Designing a minibinder against ApaG

The starting design is a 63-residue minibinder that lays a strand and a helix against its target, the protein ApaG from Gammaproteobacteria.

Target: MDSADKVFVHVMPHYMAEESNADKNRYVFSYTVSITNETEQPVQLMSRHWIITNGETLATQEVRGDGVVGQQPIIQPGDSYTYTSGTVMEAPVGTMHGRYTMLDQDGEFFDVSIPVFTLAVTNSVH

Starting design: SGRIYHFEVAPGDLSPEDFLKLLRAFLRVIDAPSREEKRRVLAEIFEENPDLKKYGEVFDGVL

Predicted structure:
């Protein structure tokens, strides 16, 4: 329980203009996740649950799976685990949030929230 | 209309170049007009890029 307060998730989204195509209603985003373990013990990332919302239709899609694509990394005290993934939406704006399920060395599972972040086309003109 | 295709890769040693290569492969599969064509395109991708086979789960949601 207290471990969840000392595992931090940070996400930096990025709009990939060169891979996107507005004529096809295709908007490509990457996002880089950093998970920092500030507890005193190793924690293992066991599974993930993403909730992805299309900002135009408000339709949602959920993604669940073990670890991050088959990997269940052990994050040592003081270390971070970083990865980059992507989302392709048929909308120029949307959101993502979710949770990771972690396992501590005492065999206890706990959830860590992934804070909501926005996927948006950025325009310097407007 | 309104679809979301989630693309997620294993972390670690994946270079920016390899991430982009995999993302572009993902987009080729999305763009294929039928399930049969998607499977054929994916097979071609893996034949040309055997190193991408370990990321096969990335494509499960779009086939």

The binder's N-terminal loop and strand pair with the target backbone at Glu90, Val88 and Gly86. Its first helix runs across target Met16, Glu19 and Val28 to Lys24 and Arg26. All structures and binding outcomes here come from a predictive model, and none is measured. Each step alters the binder and is compared with the parent sequence, the best design up to that point.

Step 1. Binder Gly2 hydrogen-bonds to target Asn54 and Glu90, Phe7 pairs with Gly86, Glu8 forms a salt bridge with Arg48, and Leu27 rests on Glu19, Val28 and Val88. What follows from G2S, F7K, E8V and L27N? Prediction: The variant scores level with the parent sequence, which stays. Lys7 and Val8 have no steady contact, and Asn27 hydrogen-bonds to target Arg26. The pose differs, so the tie says little about the original contacts.

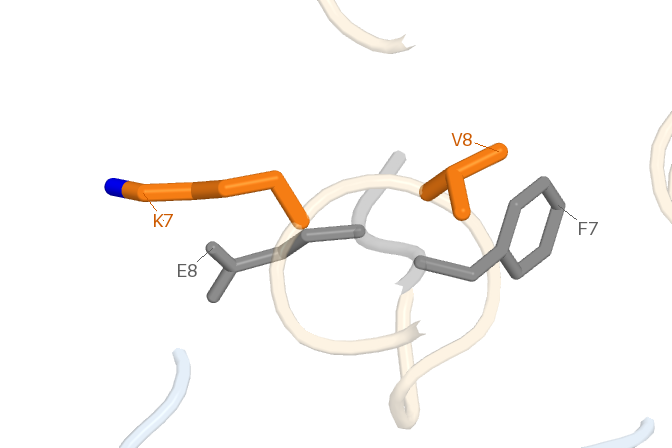
E8V and F7K, with the old binder laid onto the new pose, old side chains gray and new ones orange; target residues, blue in these close-ups, are too distant to be drawn. Throughout, dashed lines are the polar contacts of just the one model drawn; the text follows the consensus of the predictions, so the two can differ.

Step 2. Binder Ala10 grazes target Val69 and Gln71, while Ala25 and Val62 make no steady contact. How do A10G, A25G and V62I fare? Prediction: Expected affinity is about unchanged, and the parent sequence stands. Gly10 only brushes the target, so these positions probably contribute little directly.

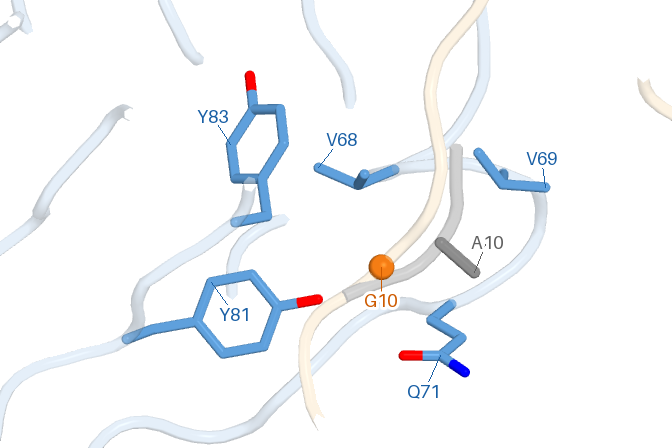
A10G with target Val68, Val69, Gln71, Tyr81 and Tyr83.

Step 3. Binder His6, in the strand, hydrogen-bonds to target Tyr31 and lies against Trp50, Ile52, Val63 and Thr87. Loop residue Pro11 touches Val68, Tyr81 and Tyr83, and Gly12 is free. What do H6L, P11A and G12S do? Prediction: The variant is expected to be a much stronger binder and becomes the parent sequence. Leu6 gives up Tyr31 but keeps the other partners, Ala11 loses steady contact, and Ser12 grazes Tyr81 and Thr82. Leucine may suit this largely nonpolar pocket better than polar histidine, though no variant isolates it.

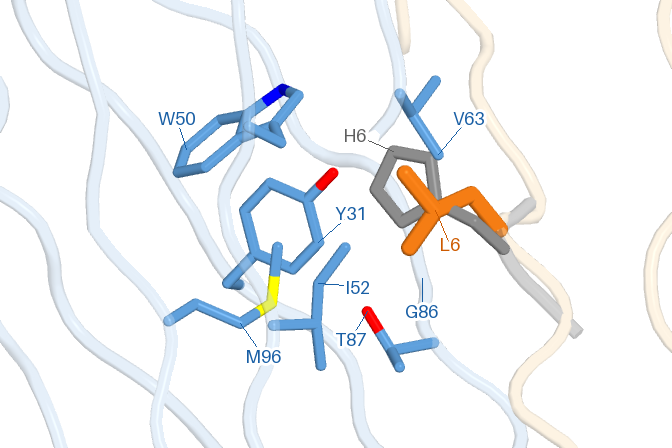
H6L with target Tyr31, Trp50, Ile52, Val63 and Thr87.

Step 4. Binder Ile4, in the strand, sits against target Ile52 and Met89, and Phe19, in the helix, covers Thr84 and Ser85. What about I4S with F19S? Prediction: The calculation strongly disfavors the pair, and both are dropped. The model cannot place the binder reliably, perhaps because small polar serines remove nonpolar packing from both strand and helix.

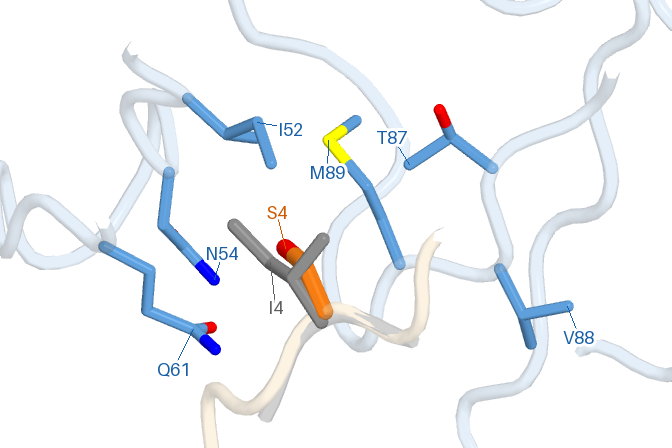
I4S with target Ile52, Asn54, Gln61 and Met89.

Step 5. Binder Val9, just past the strand, makes a backbone hydrogen bond to target Ser85, and Asn49 has no steady partner. How do V9P and N49H compare? Prediction: They are expected to enhance affinity and are carried forward. Pro9 loses that bond and skims Thr84 and Ser85, His49 stays clear, and binder Ser12 settles on Tyr81. Proline may stiffen the loop in a useful shape.

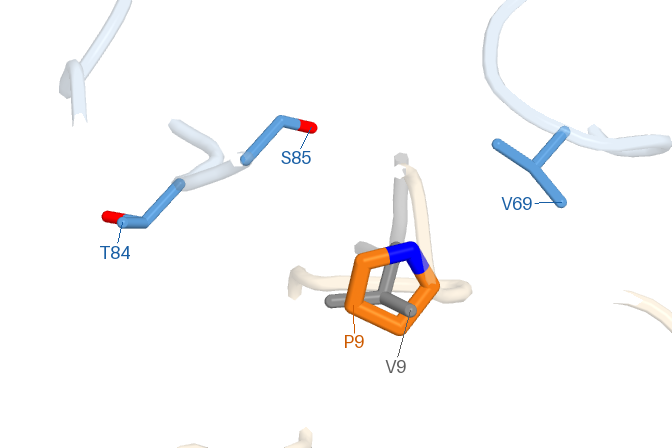
V9P with target Val69, Thr84 and Ser85.

Step 6. Binder Arg3 pairs with the backbone of target Glu90, and Phe26, in the helix, leans on Val88. What results from R3Y and F26I? Prediction: The variant scores far below the parent sequence and is discarded. Tyr3 retains the backbone bonds, but Ile26 no longer reaches Val88. Lost packing, or lost positive charge near Glu90, could be responsible.

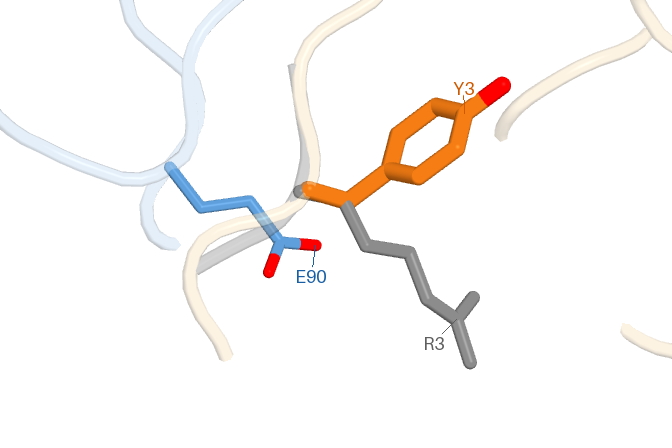
R3Y with target Glu90.

Step 7. Binder Ala10 lightly meets target Val69 and Gln71, Leu20 lies on Glu19, and Glu47 and Gly61 lack steady contacts. What comes of A10P, L20V, E47A and G61P? Prediction: The set is predicted to stabilize the complex and joins the parent sequence. Pro10 and Val20 make only glancing contacts, but binder Arg24 gains a salt bridge to target Glu18, and Leu27 reaches Arg26. The benefit may be indirect, through a stiffer loop or a better-seated helix.

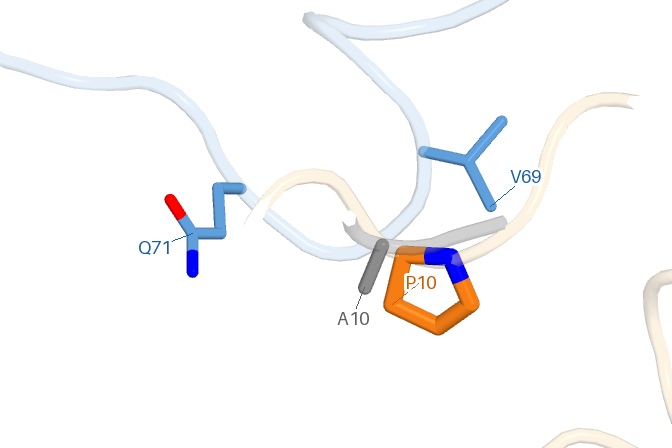
A10P with target Val69 and Gln71.

Step 8. Binder Leu6 occupies the pocket by target Trp50, Phe19 covers Ser30, Thr84 and Ser85, and Leu23 touches Met16 and Val28. Do L6V, F19L and L23M matter? Prediction: A much weaker binder is expected, and the parent sequence remains. Met23 keeps its partners, but Val6 reaches only Val63 and Leu19 only Thr84. The smaller side chains probably leave gaps.

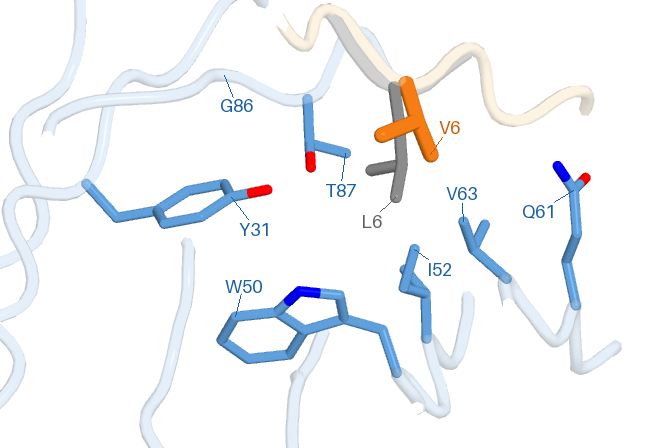
L6V with target Trp50, Ile52, Val63 and Thr87.

Step 9. Binder Glu8 bridges to target Arg48 and touches Val69, while Phe19 spans Ser30, Thr84 and Ser85. What is the effect of E8D and F19S? Prediction: They are expected to reduce affinity sharply and are not kept. Asp8 preserves the salt bridge and hydrogen-bonds to Ser85, whereas Ser19 loses contact. The missing ring is a plausible cause, although binder Leu6 also slips off Trp50.

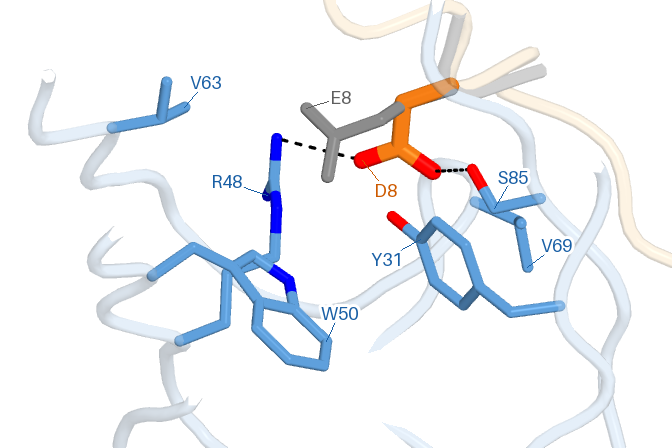
E8D with target Arg48, Val69 and Ser85.

Step 10. Binder Glu8 pairs with target Arg48, and Ala11 now nestles against Val68 and Tyr83, with a backbone bond to Tyr81. Leu27 touches Glu19, Arg26, Val28 and Val88. How do E8H, A11I and L27A fare? Prediction: The variant is heavily disfavored by the calculation and set aside. His8 offers Arg48 a hydrogen bond instead of a salt bridge, Ile11 merely grazes Val69, and Ala27 keeps only Arg26. Any of these losses could contribute.

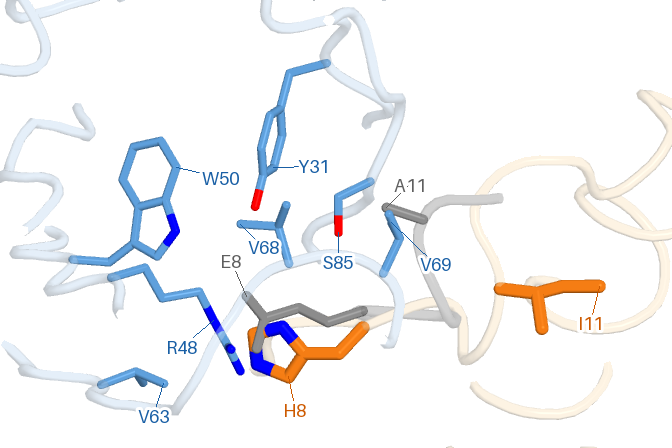
E8H and A11I with target Arg48, Val68 and Val69.

Step 11. Binder Leu6 sits by target Trp50, Pro9 skims Val69, Thr84 and Ser85, Ala11 meets Val68 and Tyr83, and Phe19 covers Thr84 and its neighbors. What do L6I, P9E, A11I and F19T bring? Prediction: Scoring far below the parent sequence, the variant is dropped. No dependable pose emerges, so contacts cannot explain the result.

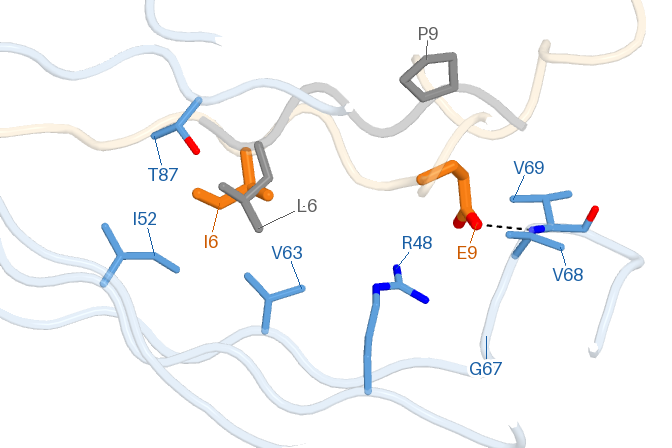
L6I and P9E with target Arg48, Ile52, Val63, Val69 and Thr87.

Step 12. In the binder's helix, Phe19 rests on target Ser30, Thr84 and Ser85, and Leu27 on Glu19, Arg26, Val28 and Val88. What about F19M and L27I? Prediction: This is expected to be a weaker binder, so the parent sequence holds. Met19 just brushes Thr84, and Ile27 misses Val88. Both remain nonpolar, suggesting that shape matters too.

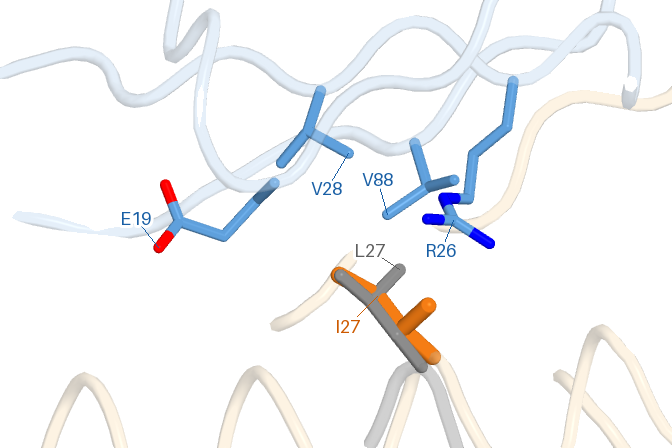
L27I with target Glu19, Arg26, Val28 and Val88.

Step 13. Binder Leu6 lies in the Trp50 pocket, Arg24 forms salt bridges with target Glu18 and Glu19, and Asp31 does so with Lys24 and Arg26. What follows from L6M, R24Y and D31S? Prediction: They are predicted to destabilize the complex and are left out. Met6 reaches further, to Tyr31 and Met96, but Tyr24 and Ser31 cannot form salt bridges. The lost charge pairing may outweigh any added packing.

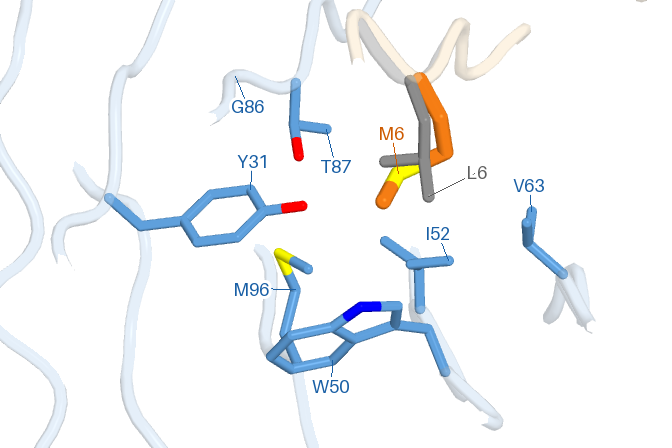
L6M with target Tyr31, Trp50, Ile52, Val63 and Met96.

Step 14. Binder Leu6 touches target Trp50, Ile52, Val63 and Thr87, Ser12 grazes Gln71, and Asp31 pairs with Lys24 and Arg26. How do L6F, S12A and D31Y compare? Prediction: The calculation shows no clear preference, and the parent sequence stays. Phe6 keeps the pocket apart from Thr87, and Ala12 rests on Val69. Tyr31 lies against Arg26 and Val88 and hydrogen-bonds to Glu90, possibly offsetting the lost salt bridges.

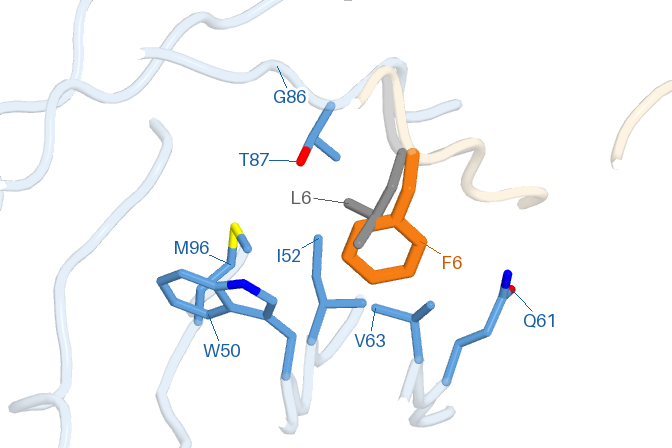
L6F with target Trp50, Ile52, Val63 and Thr87.

Step 15. Binder Arg3 lies along target Glu90, Leu6 by Trp50, Ala11 against Val68 and Tyr83, and Leu23 against Met16 and Val28. What do R3H, L6W, A11K and L23F do? Prediction: A large fall in affinity is expected, and none is retained. His3 keeps its backbone bonds, and Trp6 and Phe23 find additional partners, but Lys11 only grazes Val69 and binder Phe26 leaves Val88. The added bulk may unseat neighboring residues.

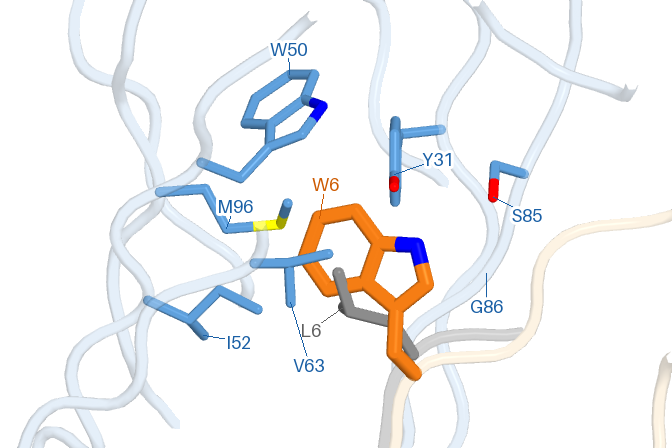
L6W with target Tyr31, Trp50, Ile52, Val63 and Met96.

Step 16. Binder Phe19 covers target Ser30, Thr84 and Ser85, while Ala25 and Arg40 have no steady partners. What results from F19R, A25G and R40A? Prediction: The variant scores below the parent sequence and is not adopted. Arg19 hydrogen-bonds to the Thr84 backbone, which probably fails to replace the ring's packing. Gly25 may also loosen the helix.

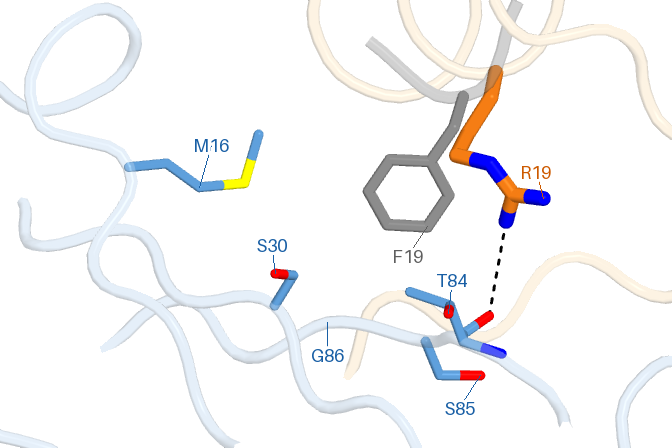
F19R with target Met16, Ser30, Thr84, Ser85 and Gly86.

The best design comes from step 7 and combines H6L, V9P, A10P, P11A, G12S, L20V, E47A, N49H and G61P. It scores far above the start, with a confidently predicted interface.

Final design: SGRIYLFEPPASDLSPEDFVKLLRAFLRVIDAPSREEKRRVLAEIFAEHPDLKKYGEVFDPVL

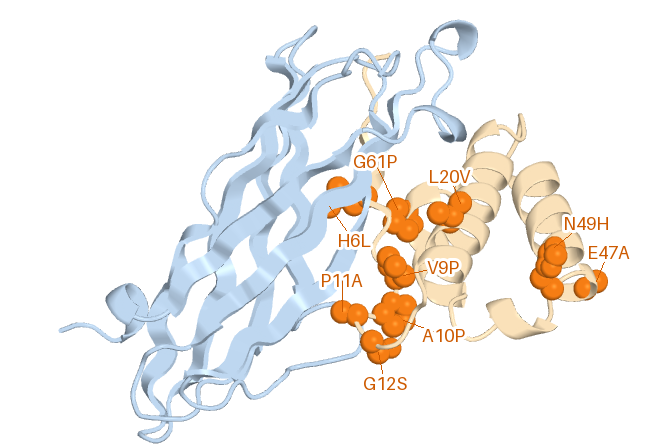
The final complex, target pale blue and binder pale orange, with side chains that differ from the start as orange spheres.

Since substitutions always come in groups, preferences at single positions are inferences. The predictions favor a binder that pairs with the target backbone at Gly86, Val88 and Glu90, with nonpolar Ile4 against Ile52 and Met89. Binder position 6 favors leucine for the pocket of Trp50, Ile52, Val63 and Thr87, and phenylalanine appears tolerable. The following loop does well with prolines at 9 and 10 and a small alanine at 11.

On the binder's helix, the predictions favor aromatic Phe19 over target Ser30, Thr84 and Ser85, as every variant replacing it scores lower. Leu23, Phe26 and Leu27 supply nonpolar cover for target Met16, Val28 and Val88. Around this core, binder Glu8 complements target Arg48, Arg24 complements Glu18 and Glu19, and Asp31 complements Lys24 and Arg26, though tyrosine may also serve at 31. The calculations argue against shrinking the nonpolar anchors, placing valine, isoleucine or tryptophan at 6, enlarging position 11, or removing salt bridges without compensating contacts.